The target is the ribonuclease VapC from Pseudomonadota.

Target sequence: MLIDTDVLIWMTRGHAAAAARLQLISPWRISAVTYIELVQGCRDKQELKRIKQGLAQCDTCIVPVTASISARAMDLVDIYALSHNMQLGDALIAATALEHGNTVLTANAKHFGPVDGLRIELFTP

Starting nanobody, numbered sequentially along the chain: QLQLVESGGGLVQAGGSMRLSCAASRNIRNREMGWHRQAPGKQRELVAKILFETTDYADSVKGRFTISRDNTKNTVYLQMNSLKVEDTAVYYCAAEGNFGEPDYWGQGTQVTVSS

Here is the predicted structure of the unmutated complex.
Amino acid sequence: MLIDTDVLIWMTRGHAAAAARLQLISPWRISAVTYIELVQGCRDKQELKRIKQGLAQCDTCIVPVTASISARAMDLVDIYALSHNMQLGDALIAATALEHGNTVLTANAKHFGPVDGLRIELFTP
Amino acid sequence: QLQLVESGGGLVQAGGSMRLSCAASRNIRNREMGWHRQAPGKQRELVAKILFETTDYADSVKGRFTISRDNTKNTVYLQMNSLKVEDTAVYYCAAEGNFGEPDYWGQGTQVTVSS
């Protein structure tokens, strides 16, 4: 299971269903893109500390953006950027999931739903 | 540290429209953002909030107000239509806290609706 950024953001907002679903996953797997997005979204150093502590407590595996994942993401945006407005982060997350055979847990299926061969579990906030 | 600056307030006739803007000093793409208002002698109340594509509105403004965001500009908007005298308040932009932390607030912008 590759956890999309939005599901983690819902959990940080105190959404009980997000926390409950995430508790069933061990270990957590996230893209390096998701890690970067979480850090970029912090208001201050205290939030950053809490994000890092939470990731460590869940034994989170951070999946790097490899040369192969980068190439796959380029292919995805060639197909989906104009038709579905595929964004950089979504392309890299989808490419990571395809490379590793992961299902993506996401709150926004329309970002990933067009992608052939990608398995999606929808989280409804 | 994240900072918020509201703009777009002023005087408007009842039935009119107005658009408020809130410029954030940092990336707000993954931040729950909101508009609150405080009328004279009243407590501050939630008007609207947005996280990703999810929006929520106070009953008193549903169908009249629309919250939106432009993540490329780190800006949140409140489009206010069919304004009423009772919409007169100071409107505050909020960057909502995670983990139960307090919200961050802008300085507020005055909206005055005259009959």

All structures and outcomes here are computed predictions, not measurements.

The first design changes the binder's Glu32 to Arg and Leu51 to Phe. Glu32, in CDR1, forms a salt bridge with target Arg13, while Leu51, in CDR2, rests on target Ile9 and Trp10. The predicted result is a large loss relative to the starting nanobody, which remains the reference, the design to beat. The variant cannot be placed reliably. Repulsion between arginines is plausible, but the edits cannot be separated.

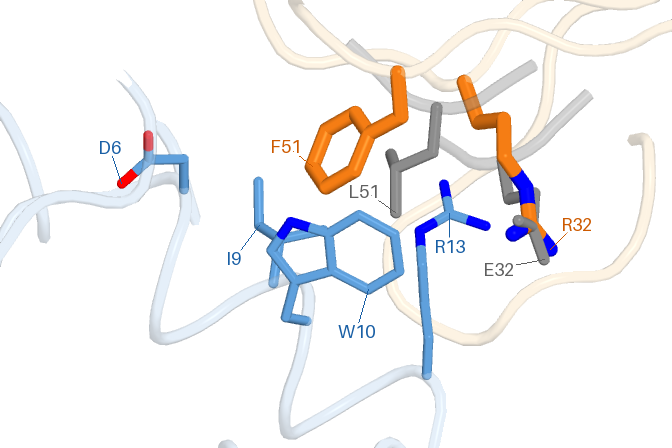
Glu32 to Arg and Leu51 to Phe, with old side chains gray, new ones orange, and target Ile9, Trp10 and Arg13 blue. The close-ups each come from a single predicted structure, whose polar contacts are dashed; the text follows the consensus of the predictions, so the two can differ.

Next is Phe99 to Leu in CDR3, where the ring lies against target Thr12, Arg50 and Ile51 and the backbone hydrogen-bonds to Thr12. If tested, this design should come out far behind the reference. No dependable complex emerges; leucine may be too small to cover that patch.

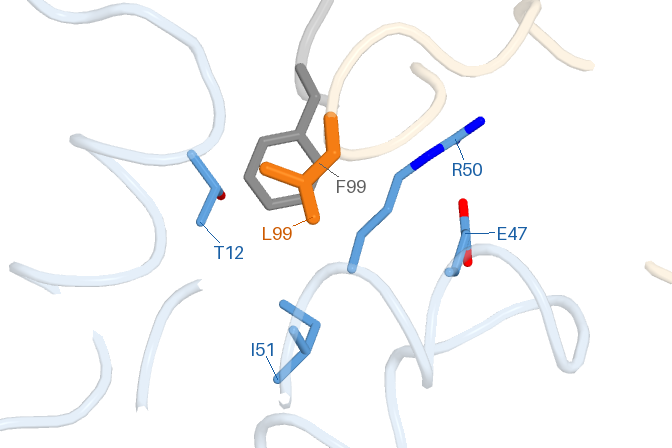
Phe99 to Leu beside target Thr12, Arg50 and Ile51.

Asn30 to Leu and Arg31 to Lys come together in CDR1. Asn30 touches target Ile9, while Arg31 pairs with target Glu47, bonds to the Gly41 backbone and lies against Arg43. The edits are predicted to make a much poorer binder. Its placement is uncertain, and neither edit can be blamed individually.

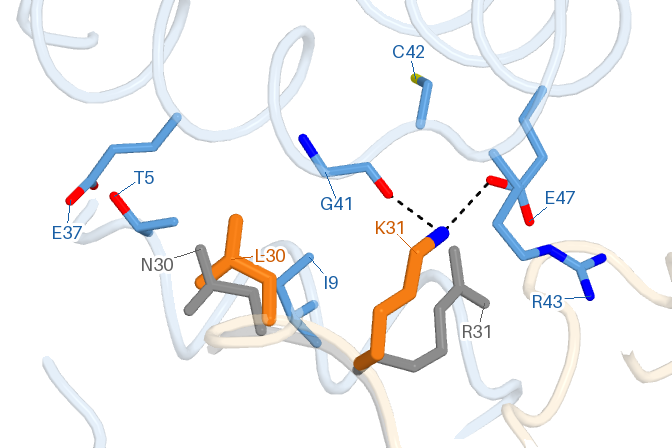
Asn30 to Leu and Arg31 to Lys near target Ile9, Gly41, Arg43 and Glu47.

Leu51 to Met alters the side chain over target Ile9 and Trp10. This variant is predicted to bind more weakly than the reference. Methionine keeps both contacts and reaches target Arg13, but the binder's Thr54 loses Trp10. A longer, flexible chain may fit less snugly than branched leucine.

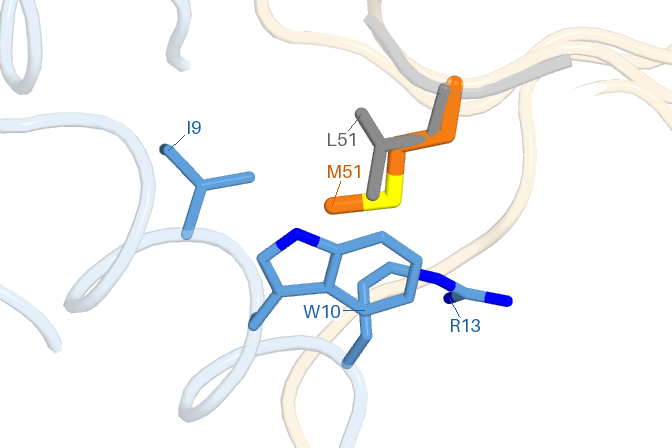
Leu51 to Met with target Ile9, Trp10 and Arg13.

Phe99 to Glu replaces the ring against target Thr12, Arg50 and Ile51 with an acid. My read is a large predicted loss in affinity. The binding geometry is unresolved, but any attraction to Arg50 probably fails to repay the lost hydrophobic surface.

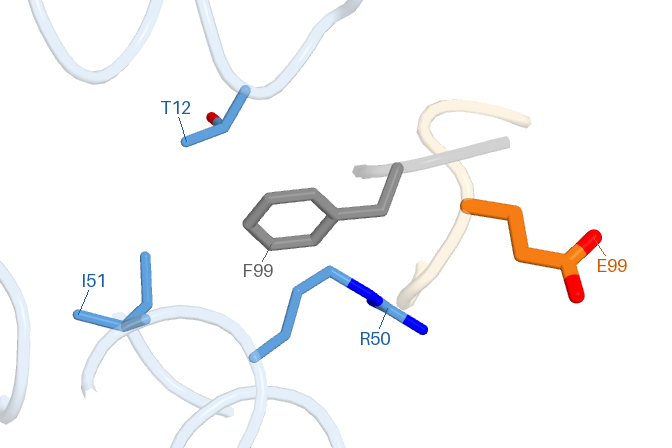
Phe99 to Glu beside target Thr12, Arg50 and Ile51.

Thr54 to Tyr enlarges a CDR2 residue that leans on target Trp10. Computed binding falls far below that of the reference. There is no reliable complex to inspect, though I suspect a ring crowds the tryptophan.

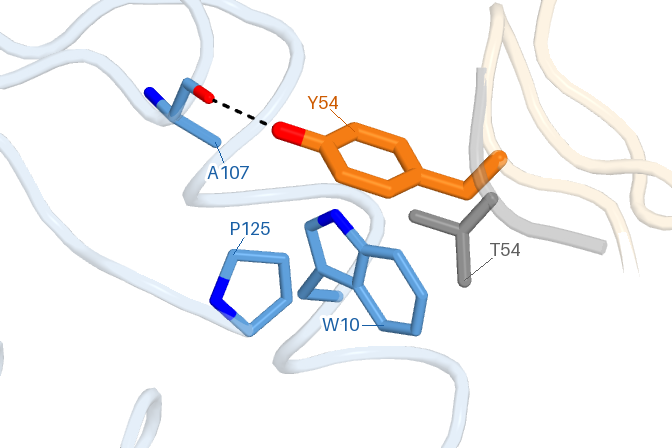
Thr54 to Tyr near target Trp10, Ala107 and Pro125.

Asp103 to Trp changes a CDR3 residue that only grazes target Arg43. It is expected to come out far behind the reference. The variant finds no convincing placement, and so marginal an original contact does not explain why.

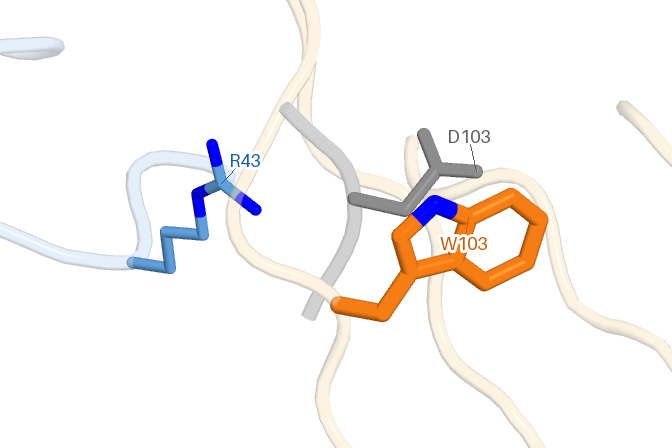
Asp103 to Trp beside target Arg43.

Glu53 to Trp replaces a CDR2 acid that hydrogen-bonds to target Asn108 and pairs with Lys110. Relative to the reference, this makes a much poorer predicted binder. Its position is uncertain; lost polar contacts or added bulk could be responsible.

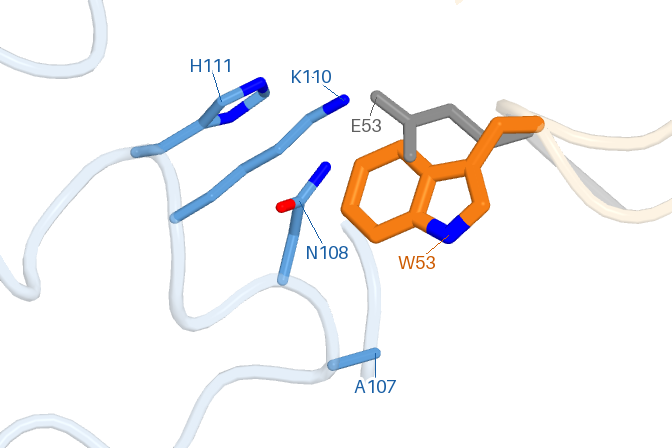
Glu53 to Trp, overlaid on the reference's pose, near target Asn108, Lys110 and His111.

Glu96 to Trp, in CDR3, replaces an acid that forms a salt bridge with target Arg13. The variant is predicted to bind more strongly and becomes the reference. Trp96 lies against Arg13, plausibly in a cation–π interaction. The nanobody also shifts: its Asn98 gains backbone hydrogen bonds to target Thr12, Arg13 and Glu47, its Leu2 leaves target Arg43, and its Arg31 no longer sits close to that like charge. This resettling may contribute.

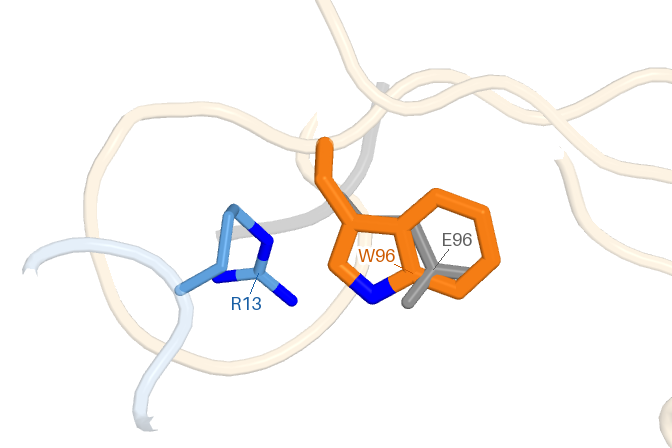
Glu96 to Trp beside target Arg13.

With Trp96 carried forward, Leu51 to Tyr swaps the residue over target Ile9 and Trp10 for a phenol. I read this as a large loss in predicted affinity. No trustworthy arrangement emerges, and the rigid ring is probably too big for the site.

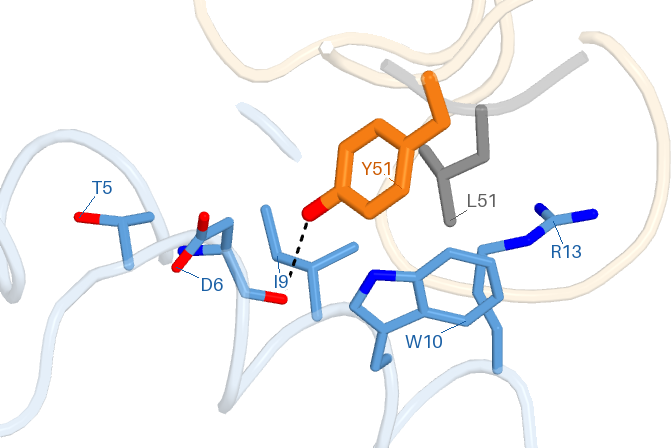
Leu51 to Tyr near target Asp6, Ile9, Trp10 and Arg13.

The next design combines Leu51 to Trp, over target Ile9 and Trp10, with Asp103 to Glu. Asp103 now forms a salt bridge with target Arg43 but sits near the like-charged Glu47. The computed result is a large loss in binding. Glu103 bonds to the Arg43 backbone and Trp51 also reaches target Arg13, but the binder's Phe52 loses Ile9 and Trp10, and its Thr54 loses Trp10. The indole may displace its neighbours, although the edits are confounded.

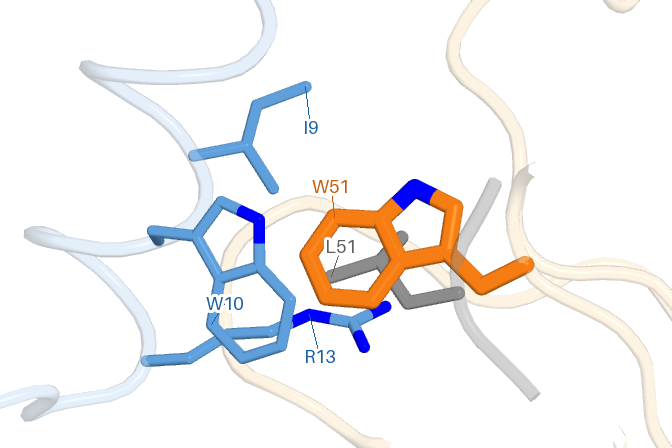
Leu51 to Trp with target Ile9, Trp10 and Arg13.

Thr54 to Ser trims the residue on target Trp10, while Asp103 to Tyr replaces the acid near target Arg43 and Glu47. This design is expected to come out ahead, and it becomes the reference. Ser54 still touches Trp10, and Tyr103 lies along Arg43. The binder's Leu51 reaches target Arg13, and its Arg31 and Asn98 gain bonds to the backbones of target Gln40 and Leu38, respectively. Relieving repulsion from Glu47 may help, but neither edit can take sole credit.

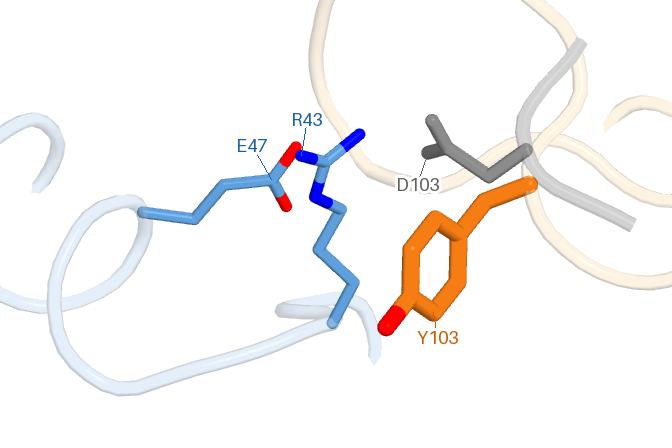
Asp103 to Tyr beside target Arg43 and Glu47.

Trp96 to Gln exchanges the ring on target Arg13 for an amide. The edit is predicted to make a far poorer binder than the reference. The complex is poorly defined, perhaps because glutamine offers arginine neither an aromatic face nor a negative charge.

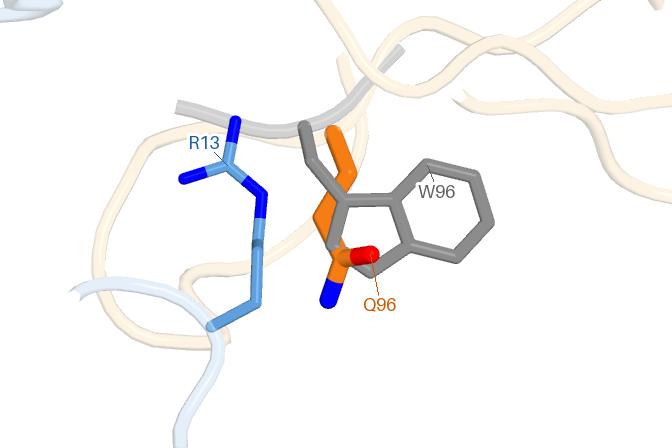
Trp96 to Gln beside target Arg13.

Arg31 to Phe changes a residue that now bonds only to the backbone of target Gln40. The variant is expected to bind about as well as the reference, and is not kept. Phe31 touches target Gly41 and the binder's Arg26 takes over the Gln40 bond, while its Arg29 loses a salt bridge to target Glu37 and CDR3 loses backbone bonds to target Glu47. Gains and losses seem to cancel.

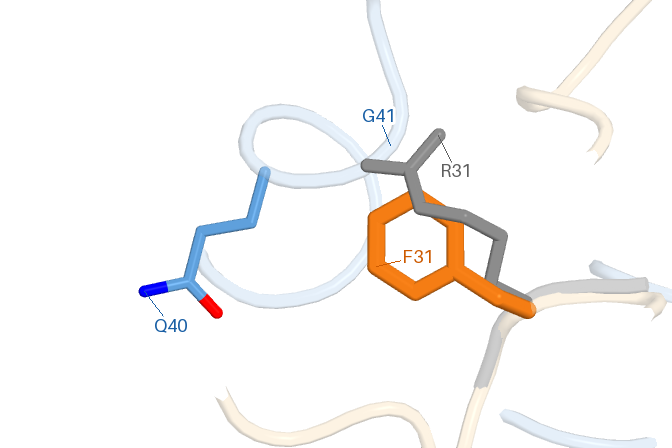
Arg31 to Phe near target Gln40 and Gly41.

Asn98 to His alters a CDR3 residue that contacts target Leu38 and Gly41 and bonds through its backbone to Thr12, Arg13 and Glu47. My read is a predicted gain in affinity, making this the reference. His98 nestles among target Thr12, Leu38, Gly41, Cys42 and Ile51, hydrogen-bonding to Thr12 and the Leu38 backbone. The binder's Tyr104 also gains a bond to the backbone of target Arg43. Imidazole probably fills this pocket better while still satisfying its polar groups.

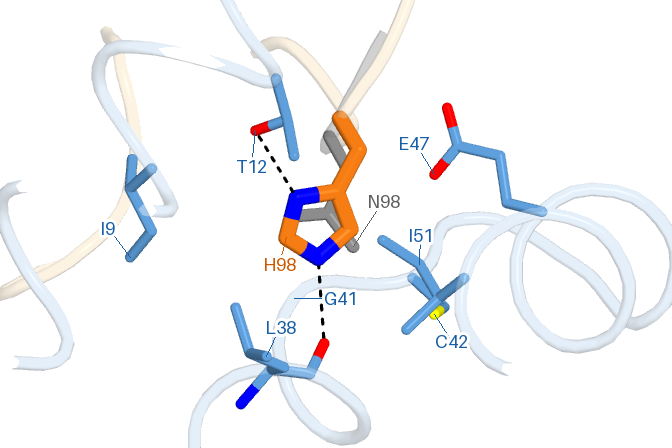
Asn98 to His among target Thr12, Leu38, Gly41, Cys42 and Ile51.

Leu51 to Trp and Phe52 to Tyr change neighbours that share target Ile9 and Trp10, with Leu51 also touching Arg13 and Phe52 touching Asp6. Modelled binding shows a large loss against the reference. No reliable placement is found; crowding is plausible, but the tyrosine's part is unknown.

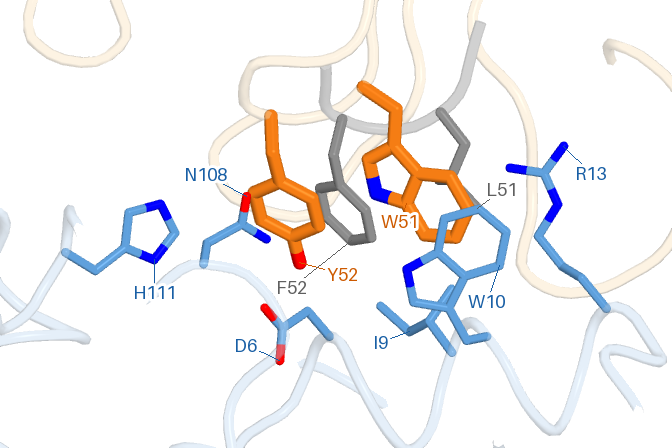
Leu51 to Trp and Phe52 to Tyr near target Asp6, Ile9, Trp10 and Arg13.

Gly97 to Arg adds a side chain where CDR3 just skims target Arg13, Gly41, Arg43 and Glu47. If tested, it should fall far behind the reference. Arg97 contacts Arg43 and Glu47, but the binder's Arg31 and Tyr104 lose their bonds to the target backbone. The loop may need glycine's small size or flexibility.

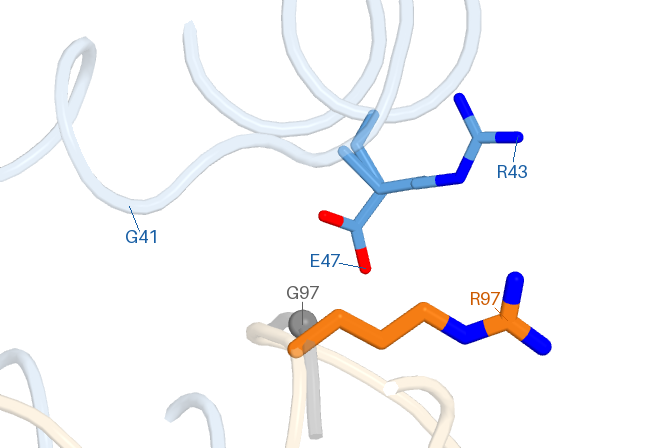
Gly97 to Arg near target Gly41, Arg43 and Glu47.

Leu51 to Trp, on its own, enlarges the residue against target Ile9, Trp10 and Arg13. It makes a much poorer predicted binder than the reference. The geometry is uncertain, but tryptophan alone suffices for the loss, probably through its bulk.

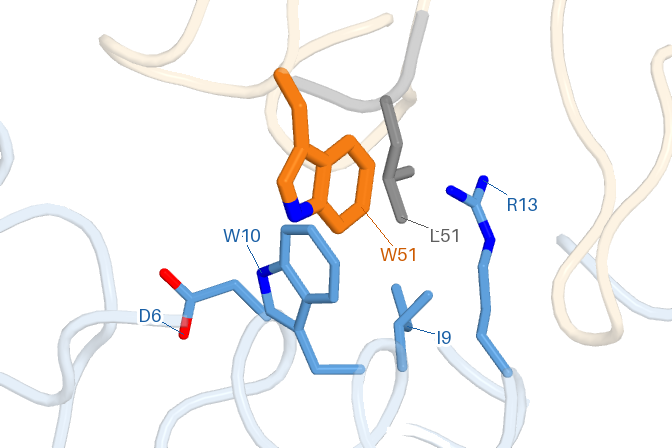
Leu51 to Trp near target Asp6, Ile9, Trp10 and Arg13.

The best design overall carries Thr54 to Ser, Glu96 to Trp, Asn98 to His and Asp103 to Tyr. Its interface is confidently modelled, and it is predicted to bind far better than the starting nanobody.

Final sequence: QLQLVESGGGLVQAGGSMRLSCAASRNIRNREMGWHRQAPGKQRELVAKILFESTDYADSVKGRFTISRDNTKNTVYLQMNSLKVEDTAVYYCAAWGHFGEPYYWGQGTQVTVSS

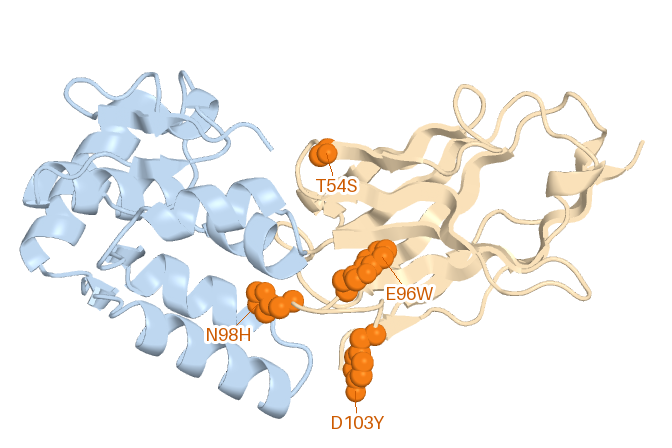
The final complex, with the target pale blue, the binder pale orange and side chains that differ from the start as orange spheres.

The predictions favor a binder whose CDR3 brings rings to this target: Trp96 against target Arg13, a hydrogen-bonding His98 in the pocket around target Thr12 and Leu38, and Phe99 over target Arg50 and Ile51. Tyr103 and Tyr104 cover target Arg43, although Tyr103 is supported only together with Ser54. In CDR2, the target's Ile9 and Trp10 seem best served by compact, hydrophobic Leu51, aromatic Phe52 and a small residue at 54. CDR1 supplies salt bridges from Arg29 to target Glu37 and from Glu32 to target Arg13, while position 31 tolerates phenylalanine.

The predictions disfavor methionine or large rings at binder position 51, tryptophan at 53, tyrosine at 54, glutamine at 96, arginine in place of Gly97, and leucine or glutamate at 99. Tryptophan at 103 also fares badly, at least in the starting nanobody. Added bulk appears to pay only where the target offers a pocket to fill or an accessible arginine to lie against.